# Binder design against an antibiotic biosynthesis monooxygenase family protein

Target, an antibiotic biosynthesis monooxygenase family protein from Actinomycetes: MRGGWYRVAAEFHAAGNDSGDGPGITFVNAFELPVERIEEYLPHWLGHAELISKAPGFRDNRLHRAVDADTRFQLVDIAHWDSAEAWRAAADDPSFQQRLSDSPEFAIANPALFRVAAAF
Starting binder, a 71-residue minibinder: MSREEEIEELRRRIRILEELREAARELLRRLVERSTDDDEEINRAIDSVLLAIYKLTVAIGQAKNKIKKLQ

A model of the two together, with the target as the first chain:
Amino acid sequence: MRGGWYRVAAEFHAAGNDSGDGPGITFVNAFELPVERIEEYLPHWLGHAELISKAPGFRDNRLHRAVDADTRFQLVDIAHWDSAEAWRAAADDPSFQQRLSDSPEFAIANPALFRVAAAF
Amino acid sequence: MSREEEIEELRRRIRILEELREAARELLRRLVERSTDDDEEINRAIDSVLLAIYKLTVAIGQAKNKIKKLQ
């Protein structure tokens, strides 16, 4: 059985961090892209993340970079939000939508939402 | 395929994707109208439709950027 290893490549945290304390919701976006194009992709992700990090209800996100070059998802963003409603409002925002339209063609996004099932 | 043929194929793809995104936005409106706090199935459907709109928006932008590079 084989697992994948990742290191944090970038992160953003909400200013003040004075949002709600509940379990919130987790947004995961797993990116398929050639390992040699990661450095070209990073500025796009950073620009998008900077915008989204100012959205109401955003808590933090971390972009994870795969340790192994043969890993399918070379980048994985894991983001935490106060609530599903906060994420929905951000996802539907015109400024956020505009930023998504600048996505490089060589990167495939696989977004999904998760709720916390267990915490230790 | 010639450059002009590739551009026309991309334009055709963009039109299809934009139509699908508009249909998804209409579905989203209908789901939100019917949503209550306790209806997990409708709320889950709302989340799924927003994720689909996310992916369609990315695909449309990528196709438009490819046209710009061919011109």

Everything reported here about structure and binding came out of a computer model; none of it was measured at the bench.

## The 103–107 loop and Q97

The I53Y, Q62F variant's grip on the target was predicted to be far looser than before, so the starting design stayed the incumbent. Both positions are on the binder's helix 2. Q62 had rested against the target's S103, P104 and E105, and its side chain hydrogen-bonded to the backbone of P104 and A107. I53 had only a slight contact with the target's Q97. The model gave no dependable placement for the variant, so its new contacts cannot be read. Phenylalanine cannot hydrogen-bond through its side chain, which probably cost the binder its hold on the loop, though Y53 may have contributed.

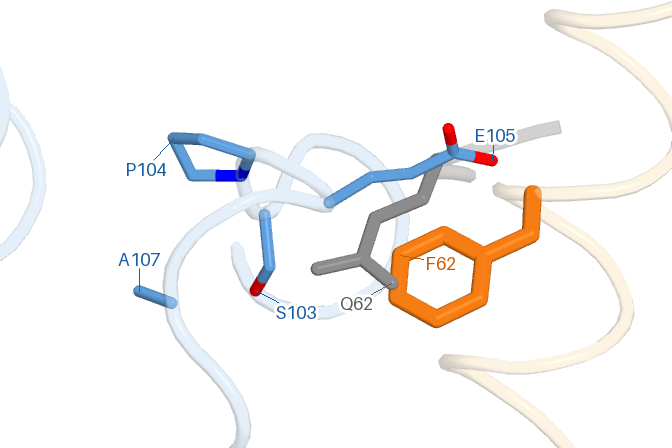
Close-up of Q62F, with the old side chain in gray, the new one in orange and the target's S103, P104, E105 and A107 in blue. Dashes in these pictures mark polar contacts in a single prediction; the description keeps to bonds found in a majority of the models.

As far as binding the target went, T57F with Q62R was predicted to be detrimental, and neither substitution was kept. T57, on helix 2, had hydrogen-bonded to the target's Q97, while Q62 held the 103–107 loop as described above. Again no trustworthy pose emerged. R62 could still offer hydrogen bonds, so the bulky ring of F57 is the likelier problem, but this pair alone could not show that.

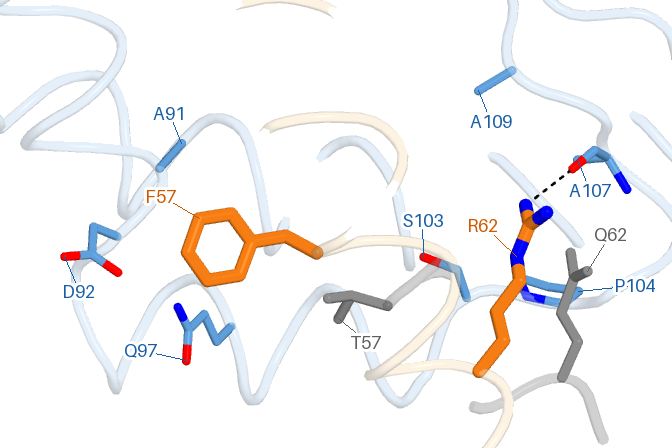
Close-up of T57F and Q62R beside the target's Q97, S103, P104 and A107.

## Helix 1 near D92, and the helix 2 contacts with P111 and R115

Judged against the incumbent, L28V with K55P was predicted to confer much diminished binding to the target, and the incumbent stood. L28, on helix 1, only grazed the target's D92. K55, on helix 2, lay against P111. The model could not place the variant reliably. Proline disrupts the middle of a helix, so K55P probably disturbed the very helix that carries most of the interface.

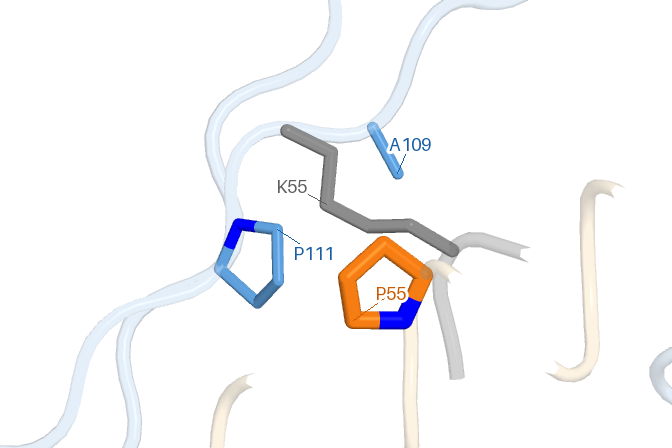
Close-up of K55P, with the target's A109 and P111.

After L28M and E40A, the binder was expected to show a loss in affinity relative to the incumbent, which was retained. E40, on helix 2, had a marginal contact with the target's R115, and L28 a similarly light one with D92. No firm pose was available for the variant. Alanine removed a negative charge near the positive R115, which may have hurt, but contacts this slight do not fully explain the drop.

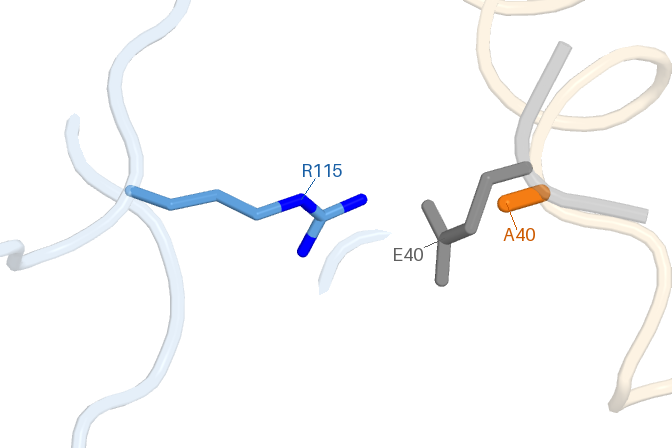
Close-up of E40A, with the target's R115.

## Around Y54 and L51

Against the incumbent, L51M with Y54K was predicted to leave the binder a far poorer binder, and it was dropped. Y54, on helix 2, sat among the target's F27, F96, L100 and P111 and hydrogen-bonded to N29. L51, one helical turn earlier, lay against W87, P111 and A112. The variant had no pose worth interpreting. Lysine put a charge where an aromatic ring had met greasy residues, a likely reason for the loss; M51 was a milder change, but was not tested apart.

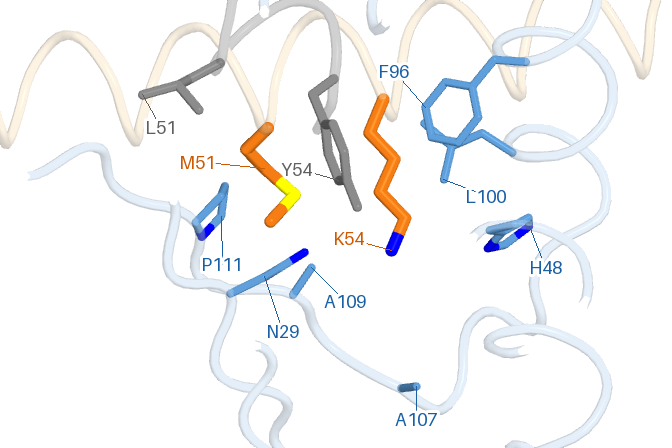
Close-up of L51M and Y54K, with the target's N29, F96, L100 and P111.

The Y54W, K55R, G61L variant's grip was modelled as much looser than before, and the incumbent was unchanged. Y54 had the contacts just described, K55 touched P111, and G61, further along helix 2, came only lightly near the target's S101. The predicted complex was too uncertain to show what replaced them. Tryptophan is aromatic but larger than tyrosine, so it may not have fitted the same space. L61 also added bulk, and the three effects cannot be separated.

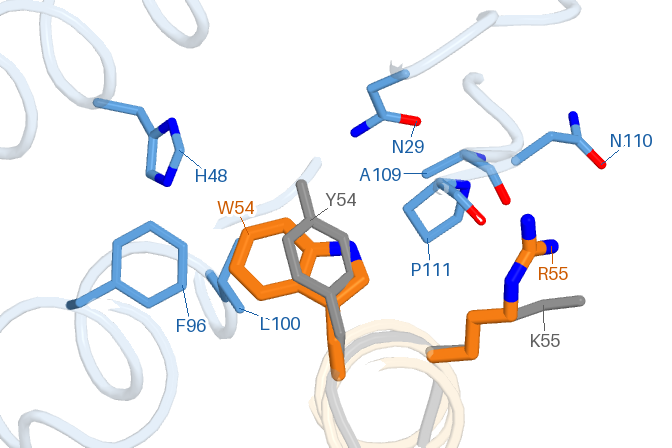
Close-up of Y54W and K55R, the variant laid onto the earlier design's pose, with the target's N29, F96, L100 and P111.

## The patch around D92, R88 and W87

As far as binding the target went, L28K with I53L was predicted to be roughly neutral, and it was not carried forward. K28, on helix 1, formed a salt bridge with the target's D92, where L28 had made only a faint contact. L53 lost the light touch on Q97 that I53 had made. Elsewhere, D47 gained packing against W87, and L50 against D92. Opposite charges suit each other here, but the new pairing was apparently not enough to shift the overall prediction.

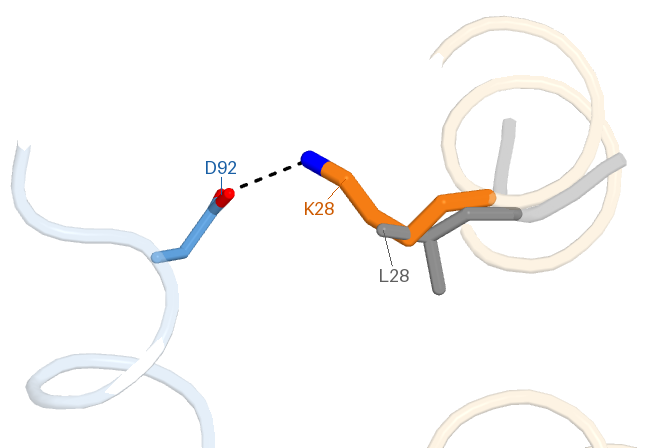
Close-up of L28K, with the target's D92.

Judged against the incumbent, R25K, D47S and T57L together were predicted to confer much diminished binding, so none was kept. D47, on helix 2, had formed a salt bridge with the target's R88 and lain against L113. T57 had hydrogen-bonded to Q97, and R25, on helix 1, had brushed that same residue. The model did not settle on a pose. Serine gave up the negative charge facing R88, but the contacts do not show which of the three changes did the damage.

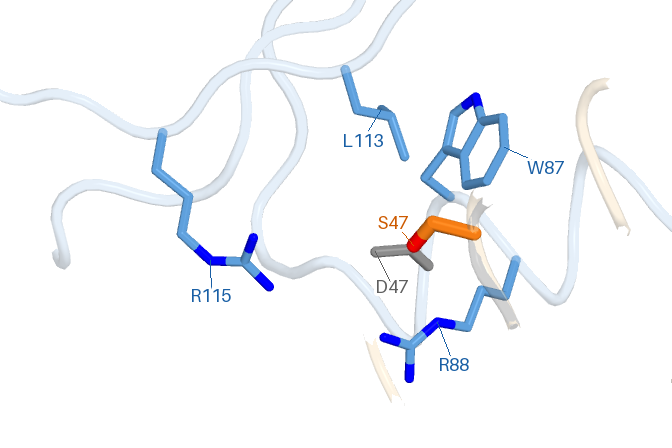
Close-up of D47S, the variant laid onto the earlier design's pose, with the target's W87, R88, L113 and R115.

After L51F and V58I, the binder was expected to show a loss in affinity relative to the incumbent, which remained in place. L51 had packed against the target's W87, P111 and A112, and V58, two turns further along helix 2, against L100. The variant's arrangement could not be trusted. Both new side chains are greasy but larger, so crowding is a reasonable guess, with no way to divide the blame.

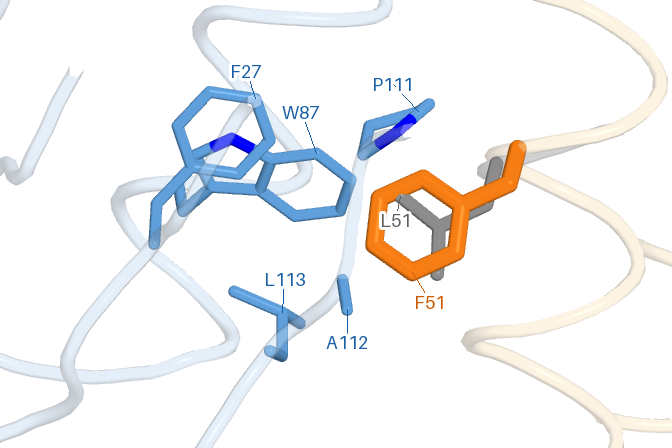
Close-up of L51F, with the target's F27, W87, P111, A112 and L113.

Against the incumbent, L51E, Y54M and Q62R were predicted to leave the binder a far poorer binder, and all three were dropped. They replaced the leucine facing W87, P111 and A112, the tyrosine among F27, F96, L100 and P111, and the glutamine at the 103–107 loop. No reliable pose followed. E51 put a negative charge against a largely greasy surface, while M54 gave up the aromatic ring. Either could plausibly account for the loss.

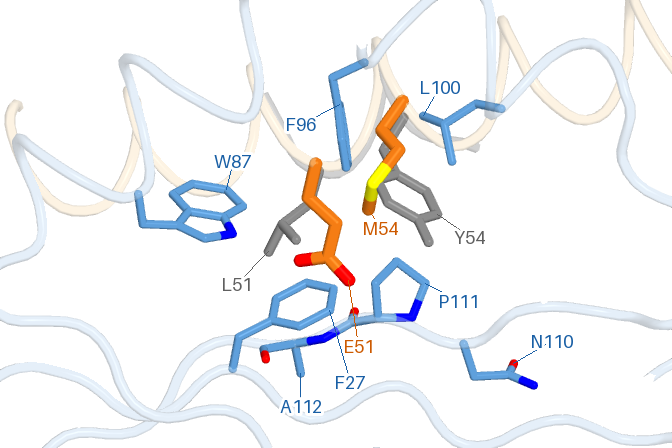
Close-up of L51E and Y54M, the variant laid onto the earlier design's pose, with the target's F27, W87, F96, L100, P111 and A112.

## L100, Q97 and the 103–107 loop

The T57L, Q62R variant's grip on the target was predicted to be tighter than before, and it became the incumbent. L57 exchanged the hydrogen bond to the target's Q97 for packing against Q97 and L100. R62 lay against S103 and E105, and its side chain hydrogen-bonded to the backbone of E105 and A107. N43, D47 and L50 also gained packing, on R88, W87 and A91 respectively. Greasy L57 suits L100, and positive R62 suits E105. With R62 present in both, T57F had been predicted to weaken the starting design and T57L to strengthen it, so leucine was the better partner at 57.

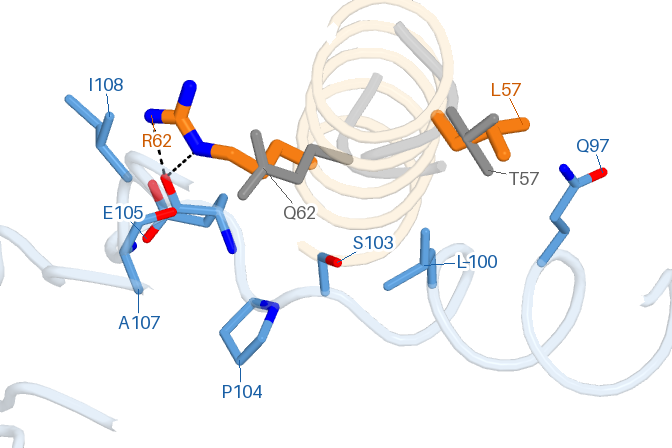
Close-up of T57L and Q62R, with the target's Q97, L100, S103, P104, E105 and A107.

As far as binding the target went, R21A with Y54A was predicted to be strongly detrimental, and the incumbent held. R21, on helix 1, had only a weak contact with the target's Q97, whereas Y54 still lay among F27, F96, L100 and P111 and hydrogen-bonded to N29. The variant's pose was not dependable. Alanine is too small to replace the tyrosine's ring and hydroxyl, which probably explains much of the loss, though R21A was not tested alone.

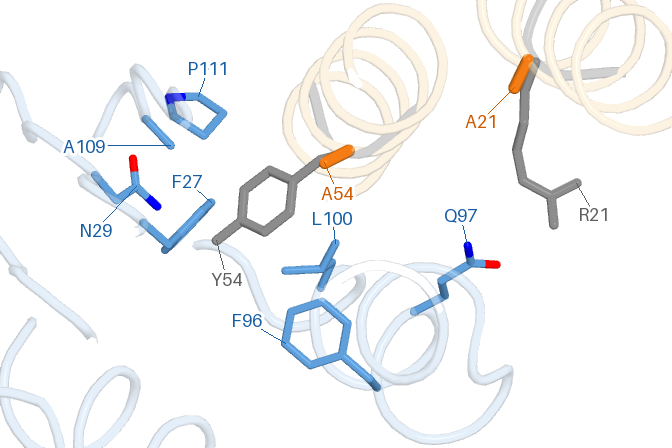
Close-up of R21A and Y54A, the variant laid onto the earlier design's pose, with the target's F27, N29, F96, Q97, L100 and P111.

## Charge near D92, and the W87 side

Judged against the incumbent, V32K with V49T was predicted to confer improved binding to the target, and both substitutions were carried forward. V32, on helix 1, had made no lasting contact; K32 formed a salt bridge with the target's D92. Position 49, on helix 2, had no steady target contact before or after. The contacts therefore point to the new charge pairing, but V49T was never separated from it.

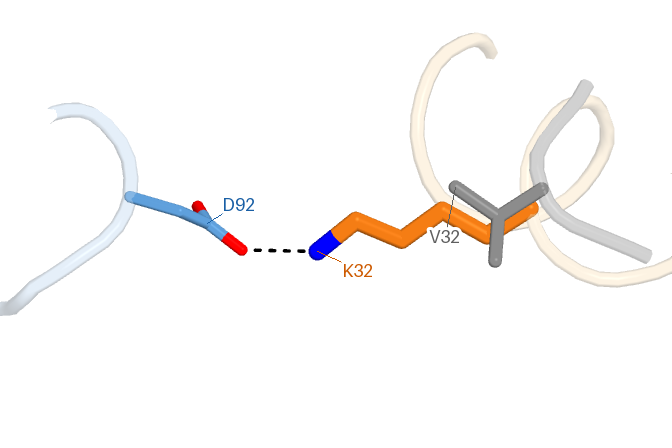
Close-up of V32K, with the target's D92.

After L50E and L51W, the binder was expected to show a large loss in affinity relative to the incumbent, which was kept. L50 had packed against the target's W87, R88, A91 and D92, and L51 against W87, P111 and A112. The model offered no confident arrangement of the variant. E50 placed a negative charge near D92 and gave up a greasy side chain, while W51 added considerable bulk. Either change could have been costly.

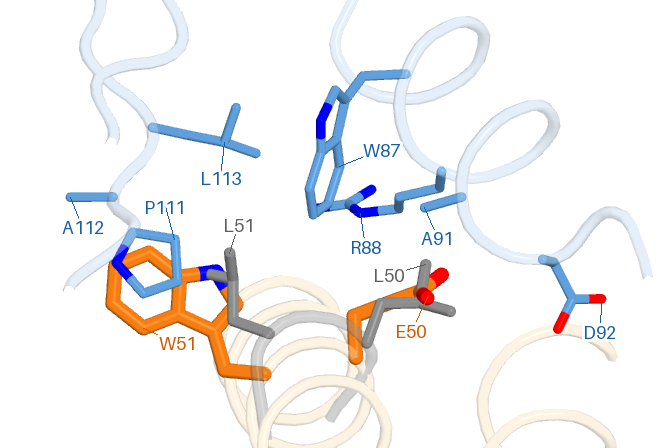
Close-up of L50E and L51W, with the target's W87, R88, A91, D92, P111 and A112.

Against the incumbent, N43H with I53R was predicted to leave the binder essentially unchanged, and it was not adopted. H43 kept N43's packing against the target's R88. R53 gained a salt bridge with D92 and a side-chain hydrogen bond to the backbone of A91, but D47 lost its packing on W87 and L50 its packing on D92. K32 already paired with D92, so a second positive charge may have had little to add.

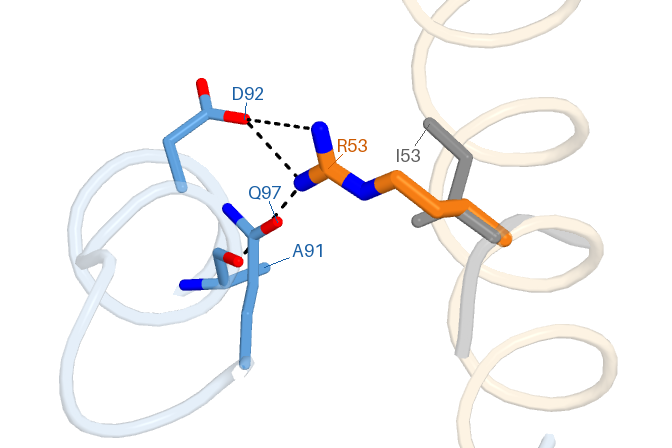
Close-up of I53R, with the target's A91, D92 and Q97.

## R88, P111 and E105

The I46Q, D47S, K64R variant's grip was predicted to be about as tight as before, and the incumbent stayed. S47 replaced the salt bridge to the target's R88 with a hydrogen bond and packing, losing D47's contacts with W87 and L113. Q46 touched R88 more lightly than I46 had, and R64 came only faintly near S101. L51 gained packing on L113, and N43 exchanged packing on R88 for a hydrogen bond from its own backbone. R88 seemed able to accept polar partners as well as charged ones.

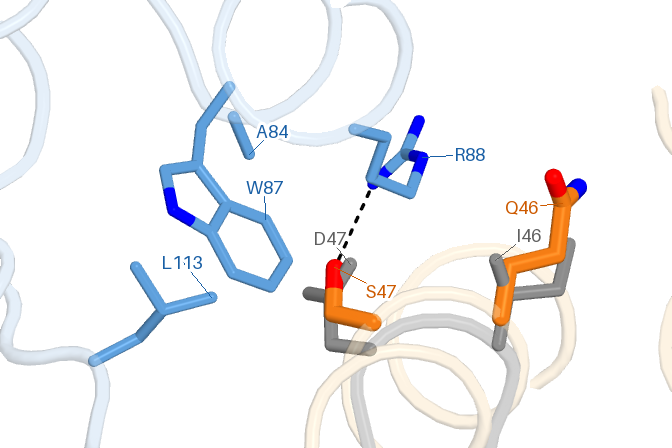
Close-up of I46Q and D47S, with the target's A84, W87, R88 and L113.

As far as binding the target went, D47S, K55R and K69I together were predicted to be beneficial, and the trio became the incumbent. S47 again hydrogen-bonded to and packed against the target's R88, and R55 kept K55's packing on P111. K69, near the end of helix 2, had paired with E105 but also sat close to the positive R37; I69 packed against E105, and K66 gained packing there too. Removing the like charge near R37 may have helped, but the three substitutions were not separated.

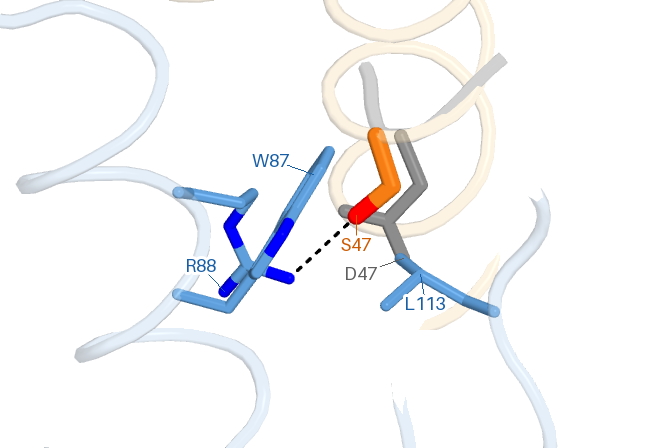
Close-up of D47S, with the target's W87, R88 and L113.

Judged against the incumbent, N43H with I46Q was predicted to confer no clear change in binding to the target, and neither was carried forward. H43 hydrogen-bonded to the target's R88 through its own backbone, where N43 had packed, and Q46 exchanged I46's packing for a hydrogen bond to the same residue. Polar contacts apparently served about as well as packing there.

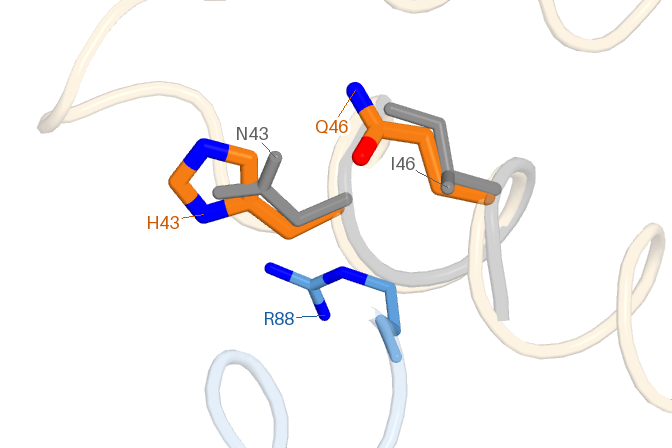
Close-up of N43H and I46Q, with the target's R88.

## The whole interface

The best design overall was therefore the one carrying V32K, D47S, V49T, K55R, T57L, Q62R and K69I, predicted to be a far better binder than the start.

Best design: MSREEEIEELRRRIRILEELREAARELLRRLKERSTDDDEEINRAISSTLLAIYRLLVAIGRAKNKIKILQ

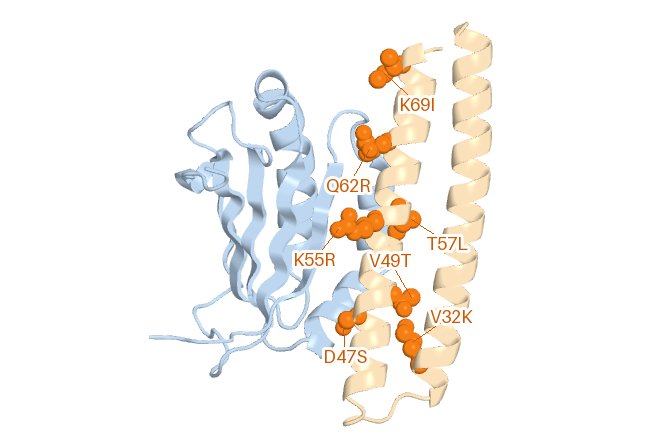
The whole complex, with the target in pale blue, the binder in pale orange and the side chains that differ from the start as orange spheres.

## What this target wants from a binder

The predictions favor a binder whose helix 2 lies along the target with a greasy, well-fitted center. Y54 is the clearest anchor: lysine, tryptophan, methionine and alanine all accompanied large predicted losses, though never alone. An aromatic ring with a hydroxyl, at tyrosine's size, looks best among F27, F96, L100, P111 and N29. L51 should probably stay leucine against W87, P111 and A112, since methionine, phenylalanine, glutamate and tryptophan all appeared in weakened designs. Leucine at 50 and valine at 58 are sensible to keep, on thinner evidence.

At 57, the predictions favor leucine over phenylalanine when arginine is at 62. That arginine suits the 103–107 loop, where it can reach backbone and E105, but it did not rescue designs with poor changes elsewhere. Position 55 tolerates lysine or arginine beside P111; proline is best avoided within the helix.

Around R88, the binder has latitude: asparagine or histidine at 43, isoleucine or glutamine at 46, and aspartate or serine at 47 all appeared without a predicted loss in at least one setting. A positive charge facing D92 is reasonable, with lysine at 32 the best supported, yet added charges at 28 or 53 brought no clear gain. Near E105 and R37, isoleucine at 69 is promising but unproven by itself. Above all, the predictions favor avoiding charge or excess bulk in the greasy center.